The target is a nucleoside 2-deoxyribosyltransferase from Bacteria candidate phyla.

Target sequence: MPTIAICSSADFYEQVNEIADQLTELGYTPIVPHTAKVMKESGDYEVSHYKTWFDNADNYNKKAELMTKHFKEIEKSDSILVVNEAKHGIPNYIGPNVLMEMAIAFYLGKPIYILNELPENSAFEEELKGFMPTVLGGQLEAIQ

Starting binder: GSSEEELDAAEERYERSLRVFRRVMQAIREEIESEEAVDEEDREETAFAYPIFVQAYPRLLAKKLKELLRAADKAKDDDQ

Modelled complex:
């Protein structure tokens, strides 16, 4: 089954977990960010409860390991799906971390799917358009 | 579709991928250094993640160079 790495702001991880279930039903193997799995297991989706990783050296090293693992998961996946919902009053938000993940997928020639429209007036507008992502219009069934 | 056309396409993809990746690195550096960051927590996480992202680049480059070398070998064989 094709693997799809999901890339998203942590603010959307509840939606990411729901989307992962839908992708599984459609016959894909979703790769979900580690913290999204932790949130699902705990039932706690408050992002601020997971922002303690910089409190000491052990948490710092763990964060670095998780980020490295996530990049490698994208490198091994067949494609990525960007989940871009509203954040900070901005529709379809894509932050710098997701931009980096999209760049890895693009560099390796992997299809990039984006759930909603590209954000308007983004600081990354030229880069996002340059990735030539496939806009799904909210419809996961549009993934090839 | 000749092997020479495939090599030209591979070279073009390599060059485009390199330009795009470098532009993303620049855009991320500018966001990290901006005094007008949209989300300070995102900025801090990005500044933490950016060196890790940059360290992925040699790994990604090696994969693309292998692809290009294979296309070049095929074009040389077909030229015989």
């Amino acid at each position: 089954m094709p693997t799809i790495a999901i890339c998203s702001s942590a603010d959307f991880y509840e939606q990411v977990n729901e989307i992962a279930d839908q992708l599984t039903e459609l016959g894909y193997t979703p790769i979900v960010p580690h913290t999204a799995k932790v949130m699902k297991e705990s039932g706690d989706y408050e992002v601020s409860h997971y922002k303690t990783w910089f409190d000491n050296a052990d948490n710092y090293n763990k964060k670095a390991e998780l980020m490295t693992k996530h990049f490698k998961e994208i490198e091994k996946s067949d494609s990525i799906l960007v989940v871009n919902e509203a954040k900070h009053g901005i529709p379809n938000y894509i932050g710098p971390n997701v931009l980096m993940e999209m760049a890895i997928a693009f560099y390796l020639g992997k299809p990039i799917y984006i759930l909603n429209e590209l954000p308007e007036n983004s600081a990354f507008e030229e880069e996002l358009k340059g990735f030539m992502p496939t806009v799904l219009g909210g419809q996961l069934e549009a993934i090839q | 579709g000749s092997s020479e056309e495939e090599l030209d396409a591979a070279e073009e993809r390599y060059e485009r991928s390199l330009r795009v990746f470098r532009r993303v690195m620049q855009a991320i550096r500018e966001e990290i250094e901006s005094e007008e960051a949209v989300d300070e927590e995102d900025r801090e996480e990005t500044a933490f993640a950016y060196p890790i992202f940059v360290q992925a680049y040699p790994r990604l480059l090696a994969k693309k160079l292998k692809e290009l070398l294979r296309a070049a070998d095929k074009a040389k064989d077909d030229d015989q």

All structures and outcomes here were computed, and none was measured in an experiment.

## Candidate 1: E31D, F53I, L60E

The starting binder served as the first running best. Its E31, in helix 1, touched target F124. In helix 2, F53 sat against target F71, M100, A103 and I104, and L60 against target E75, I104, Y107 and L108.

With E31D, F53I and L60E, the modelled interface deteriorated sharply. D31 still met F124, but I53 reached only target M67 and M100, and E60 had no steady partner. Lost hydrophobic packing in helix 2 was the likely cause, though no single mutation could be blamed.

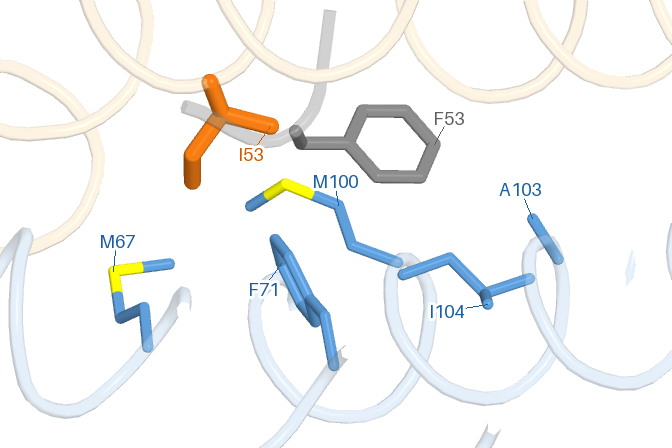
F53I near target M67, F71, M100, A103 and I104, with the old side chain gray, the new one orange and target residues blue. These views use one predicted model apiece and draw its polar contacts as dashes; the text counts only contacts that most of the models share.

## Candidate 2: R13F

R13F placed an aromatic ring in binder helix 1, where arginine had made no consistent contact with the target.

The candidate came out far behind in the prediction. F13 merely grazed target Y107, while binder I28 lost target P96 and binder I52 lost target M67 and T68. The local contacts did not explain these distant losses.

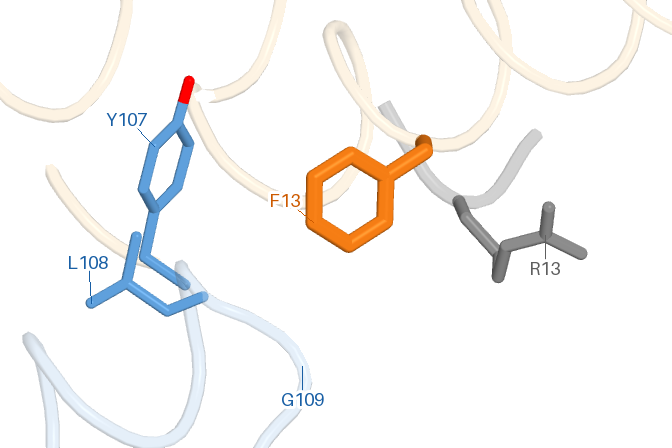
R13F beside target Y107, L108 and G109.

## Candidate 3: V38E

V38, in the loop between the binder's helices, leaned on target H88. V38E gave it a negative charge.

The mutation was predicted to be harmless, but no improvement, and was not kept. E38 brushed target I90 and Y93, and binder D39 lost its hydrogen bond to H88. Those H88 contacts apparently mattered little.

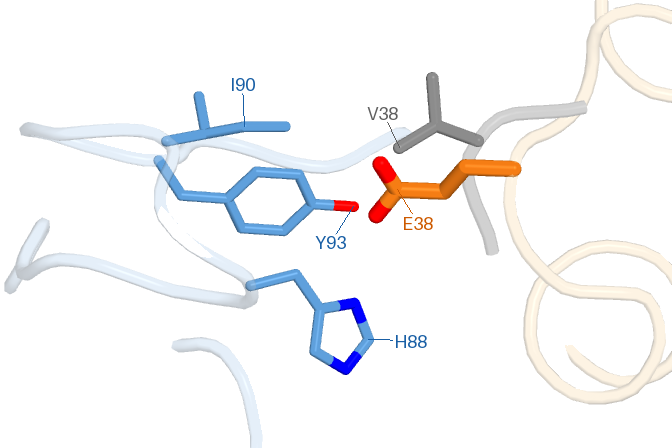
V38E with target H88, I90 and Y93.

## Candidate 4: S17M, F48M, L61I

Binder S17 touched target Y107, which binder L61 only skimmed. F48, in helix 2, lay across target Y60, K63, A64 and M67.

The calculation disfavored the combination of S17M, F48M and L61I. M17 added target F106, and I61 remained peripheral. M48 gained target W53 but gave up A64 and M67. Two hydrogen bonds also vanished, from binder T46 to target N97 and from binder K64 to the Y107 backbone. Flexible methionine may have been a poor substitute for the broad ring, but its effect was not isolated.

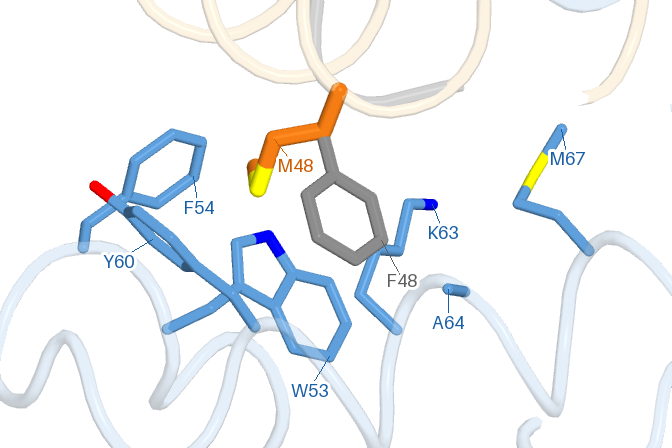
F48M among target W53, F54, Y60, K63, A64 and M67.

## Candidate 5: A49R

A49R put a long, charged side chain in binder helix 2, where a small alanine had rested on target M67.

This was predicted to be very harmful, and the binder could no longer be placed reliably on the target. There was probably too little room for arginine, and burying its charge beside methionine would also be costly.

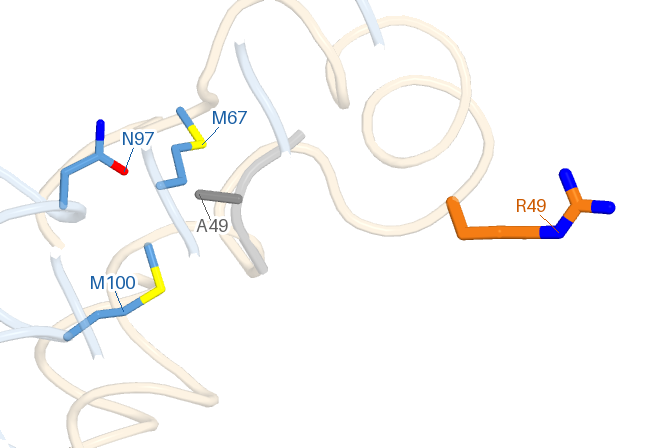
A49R, overlaid on the earlier design's pose, with target M67, N97 and M100.

## Candidate 6: F21D, I52V, A56I

Binder F21, in helix 1, lay against target Y107. In helix 2, I52 contacted target A64, M67, T68 and F71, and A56 just reached target E75.

F21D, I52V and A56I together fell far behind in the prediction, with no trustworthy binding arrangement. Replacing a ring with a charge, trimming a well-packed side chain or crowding a small position could each have contributed.

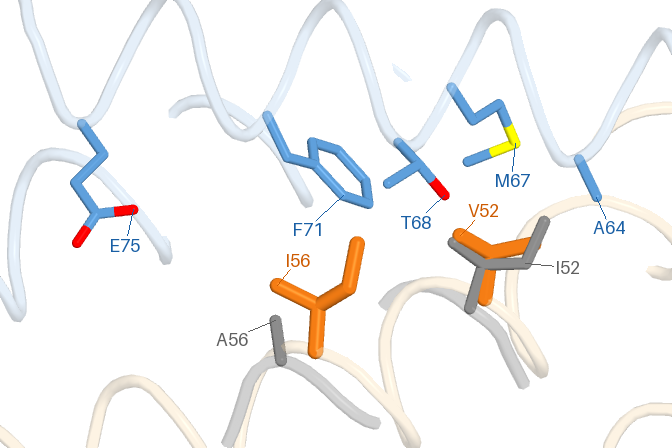
I52V and A56I near target A64, M67, T68, F71 and E75.

## Candidate 7: S17F

S17F, made alone, enlarged the helix 1 serine that touched target Y107.

The candidate was predicted to bind more weakly. F17 met target F106 instead, and binder K64 lost its hydrogen bond to the Y107 backbone. That bond had also disappeared in the candidate carrying S17M, suggesting that bulk here disturbed the fit around Y107.

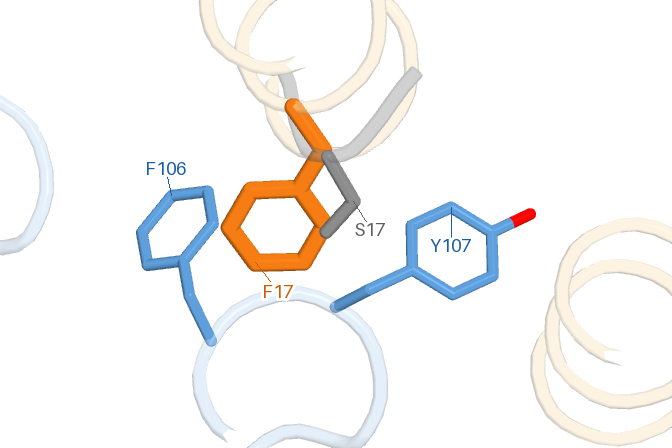
S17F next to target F106 and Y107.

## Candidate 8: F53D

F53D replaced the helix 2 ring that covered target F71, M100, A103 and I104 with a short acidic side chain.

The calculation strongly disfavored it and found no dependable pose. Aspartate presumably both removed the packing and brought an unpaired charge into a hydrophobic patch.

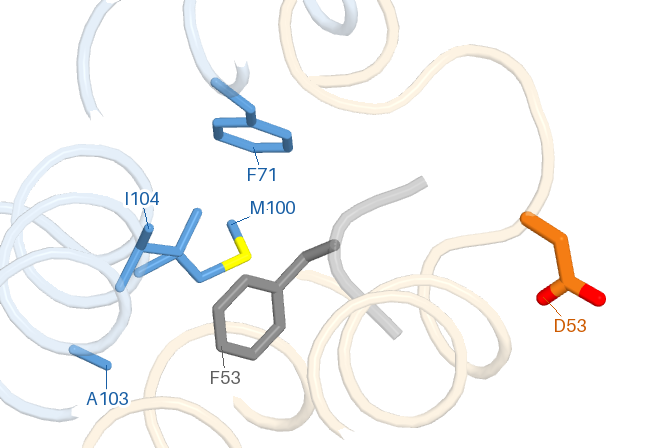
F53D, overlaid on the earlier design's pose, facing target F71, M100, A103 and I104.

## Candidate 9: T46L

T46, in binder helix 2, rested against target P96 and hydrogen-bonded to target N97. T46L made it larger and nonpolar.

The modelled interface deteriorated severely, leaving the binder's position uncertain. Leucine could not make the hydrogen bond, and it was probably too bulky for this spot.

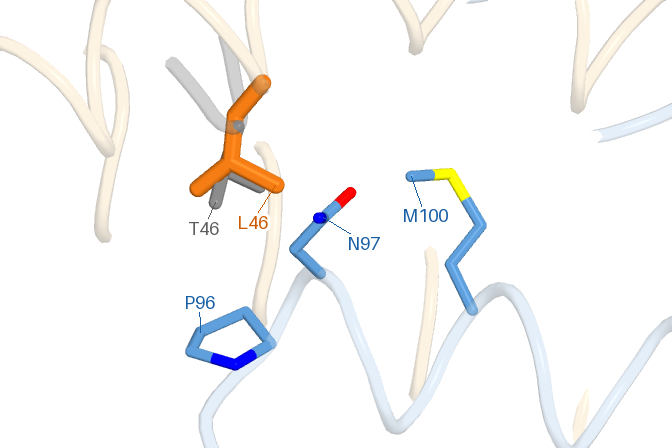
T46L with target P96, N97 and M100.

## Candidate 10: D42M, A56S, K63N

All three mutations lay in binder helix 2. D42 had formed a salt bridge with target K87 and a hydrogen bond with target Y93. A56 had grazed target E75, and the binder's K63 had touched target L108.

D42M, A56S and K63N were jointly predicted to be very harmful, and no convincing complex emerged. Methionine could replace neither of the aspartate's polar interactions, which made it a plausible but unconfirmed cause.

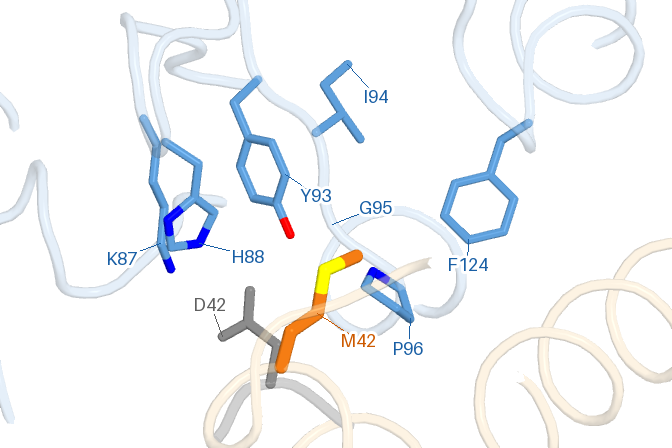
D42M, overlaid on the earlier design's pose, near target K87, H88, Y93, P96 and F124.

## Candidate 11: R16E, F48L, F53A

Binder R16, in helix 1, lightly touched target F106, G130 and M132. Binder F48 and F53 covered the target patches around Y60 and M67, and around F71 and M100, respectively.

With R16E, F48L and F53A, the candidate came out behind in the prediction. E16 made no lasting contact, L48 traded target A64 and M67 for W53, and A53 retained only F71. Reduced packing probably contributed. Still, a pose survived, hinting that a small nonpolar residue at 53 was less disruptive than an acid.

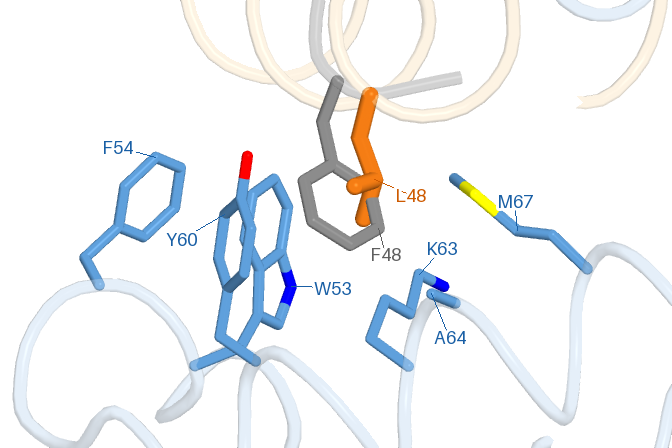
F48L among target W53, F54, Y60, K63, A64 and M67.

## Candidate 12: E31Y, D42E, A49S

Binder E31 touched target F124, D42 bonded to target K87 and Y93, and A49 rested on target M67.

With E31Y, D42E and A49S, the modelled interface improved, and this became the running best. Y31 contacted target P96 as well as F124. E42 kept both polar interactions and added packing against Y93 and P96. S49 kept M67, reached target M100 and hydrogen-bonded to target N97, while binder T46 lost its bond to that residue.

Each change made chemical sense: a ring for a nonpolar surface, a longer acid with the same charge, and a hydroxyl small enough to fit where arginine apparently had not. Their individual contributions remained unknown.

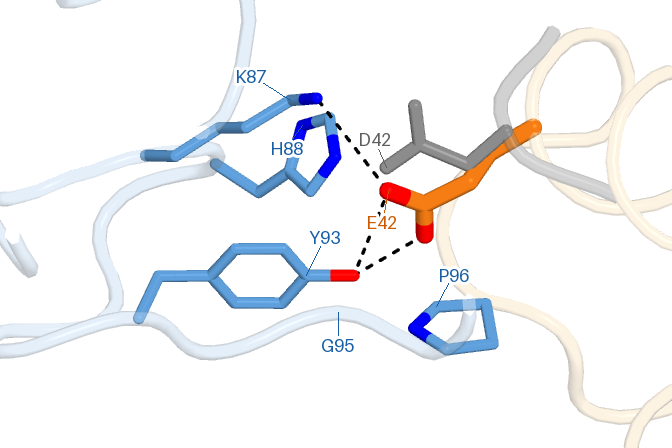
D42E with target K87, H88, Y93, G95 and P96.

## Candidate 13: E45S

In the new running best, binder E45 formed salt bridges with target K51 and K63 and touched target W53. E45S shortened it and removed its charge.

The prediction was essentially unchanged, so the running best stayed. S45 hydrogen-bonded to target N97, and binder E41 picked up a salt bridge with K51, perhaps offsetting the losses.

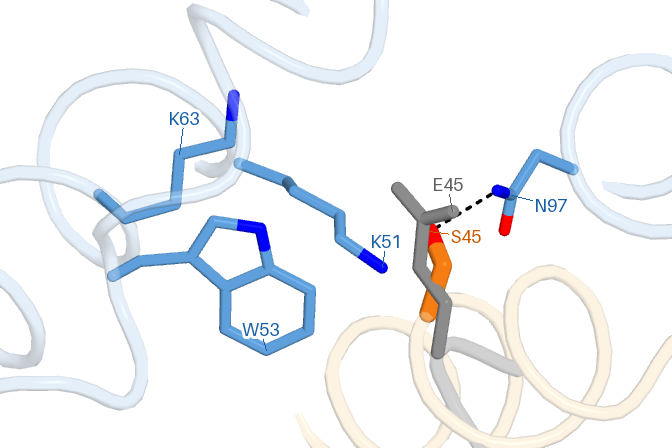
E45S near target K51, W53, K63 and N97.

## Candidate 14: I28T, E42R, R59H

Binder I28, in helix 1, nestled against target P96, L99, M100 and F124. E42 engaged target K87, Y93 and P96, and R59, in helix 2, formed a salt bridge with target E75.

I28T, E42R and R59H were heavily disfavored by the calculation, which could not settle on a pose. Arginine at 42 would be expected to repel K87, but the other mutations also threatened packing and a salt bridge, so the cause was ambiguous.

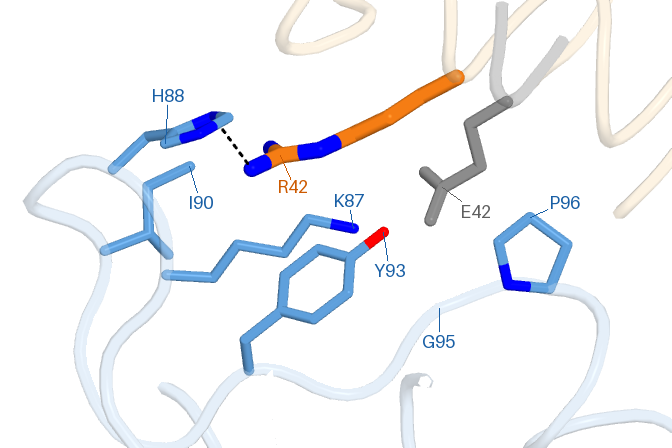
E42R with target K87, H88, I90, Y93, G95 and P96.

## Candidate 15: Y14F

Y14F removed the hydroxyl from a helix 1 tyrosine that had no steady contact with the target.

The candidate was predicted to bind more tightly and became the running best. F14 only brushed target Y107, but binder L18 now rested against it. Meanwhile, binder R23 lost a salt bridge with target E127. A subtle adjustment of helix 1 was possible, though the contacts did not clearly explain the gain.

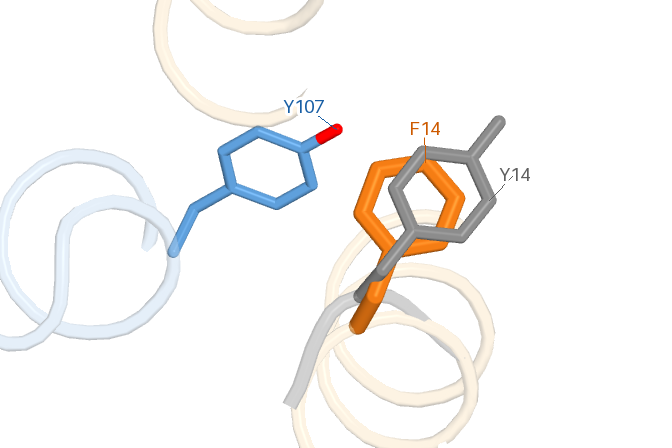
Y14F beside target Y107.

## Candidate 16: L18V, V20F, E45Q

In helix 1, binder L18 touched target Y107, and V20 touched target F106 and F131. Binder E45 paired with target K51 and K63.

L18V, V20F and E45Q came out about level in the prediction and were not kept. F20 added target E127 and G130, while V18 nearly lost Y107 and Q45 only skimmed target N97. Gains and losses may have cancelled, and binder E41 again took over the salt bridge with K51.

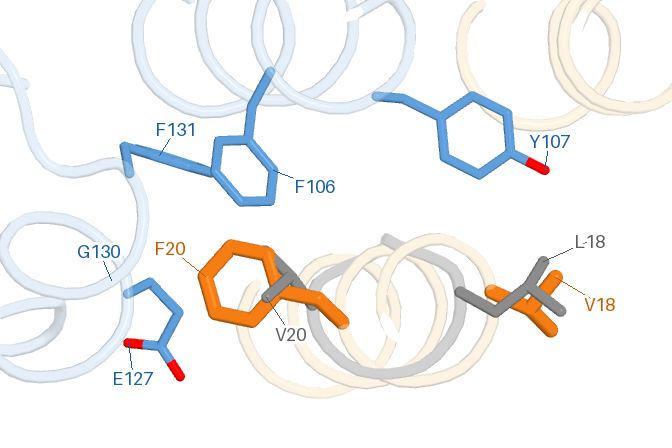
V20F and L18V near target F106, Y107, E127, G130 and F131.

## The final design

The best design was candidate 15, carrying Y14F, E31Y, D42E and A49S. It came out far ahead of the starting binder in the prediction, with a confidently modelled interface.

Final binder: GSSEEELDAAEERFERSLRVFRRVMQAIREYIESEEAVDEEEREETAFSYPIFVQAYPRLLAKKLKELLRAADKAKDDDQ

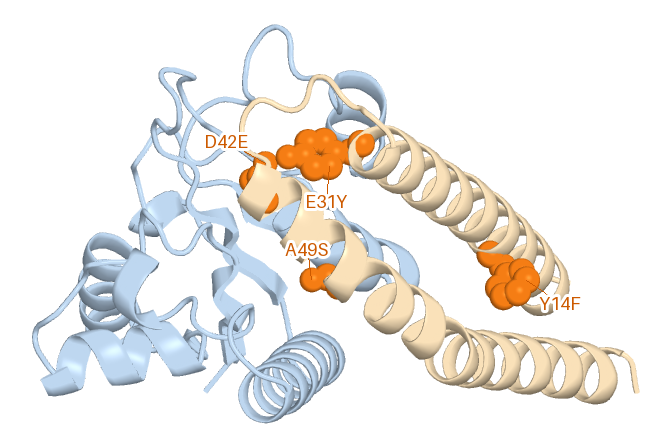
The whole final complex, with the target pale blue, the binder pale orange and side chains that differ from the start as orange spheres.

## What this target wants

The predictions favored a broad hydrophobic interface built from both binder helices. In helix 2, F53 covered target F71, M100, A103 and I104, flanked by binder F48, I52 and L60. In helix 1, V20, F21, V24 and I28 followed the target surface from F106, Y107 and F131 to P96. Large nonpolar side chains appeared best at 48, 53 and 60, although only 53 was mutated alone. Phenylalanine was preferred to tyrosine at 14, and tyrosine at 31 belonged to a favored combination.

Around that core, the predictions favored an acid at binder position 42 facing target K87 and Y93, and small side chains at 17, 46 and 49, with a hydroxyl at 49 able to reach target N97. The best design also kept the salt bridge from binder R59 to target E75 and the hydrogen bond from binder K64 to the target Y107 backbone. Positions 38 and 45 tolerated the substitutions tried.

The calculations argued against charge in the hydrophobic core, bulk at the small positions, phenylalanine at 13, and combinations that removed the acid at 42.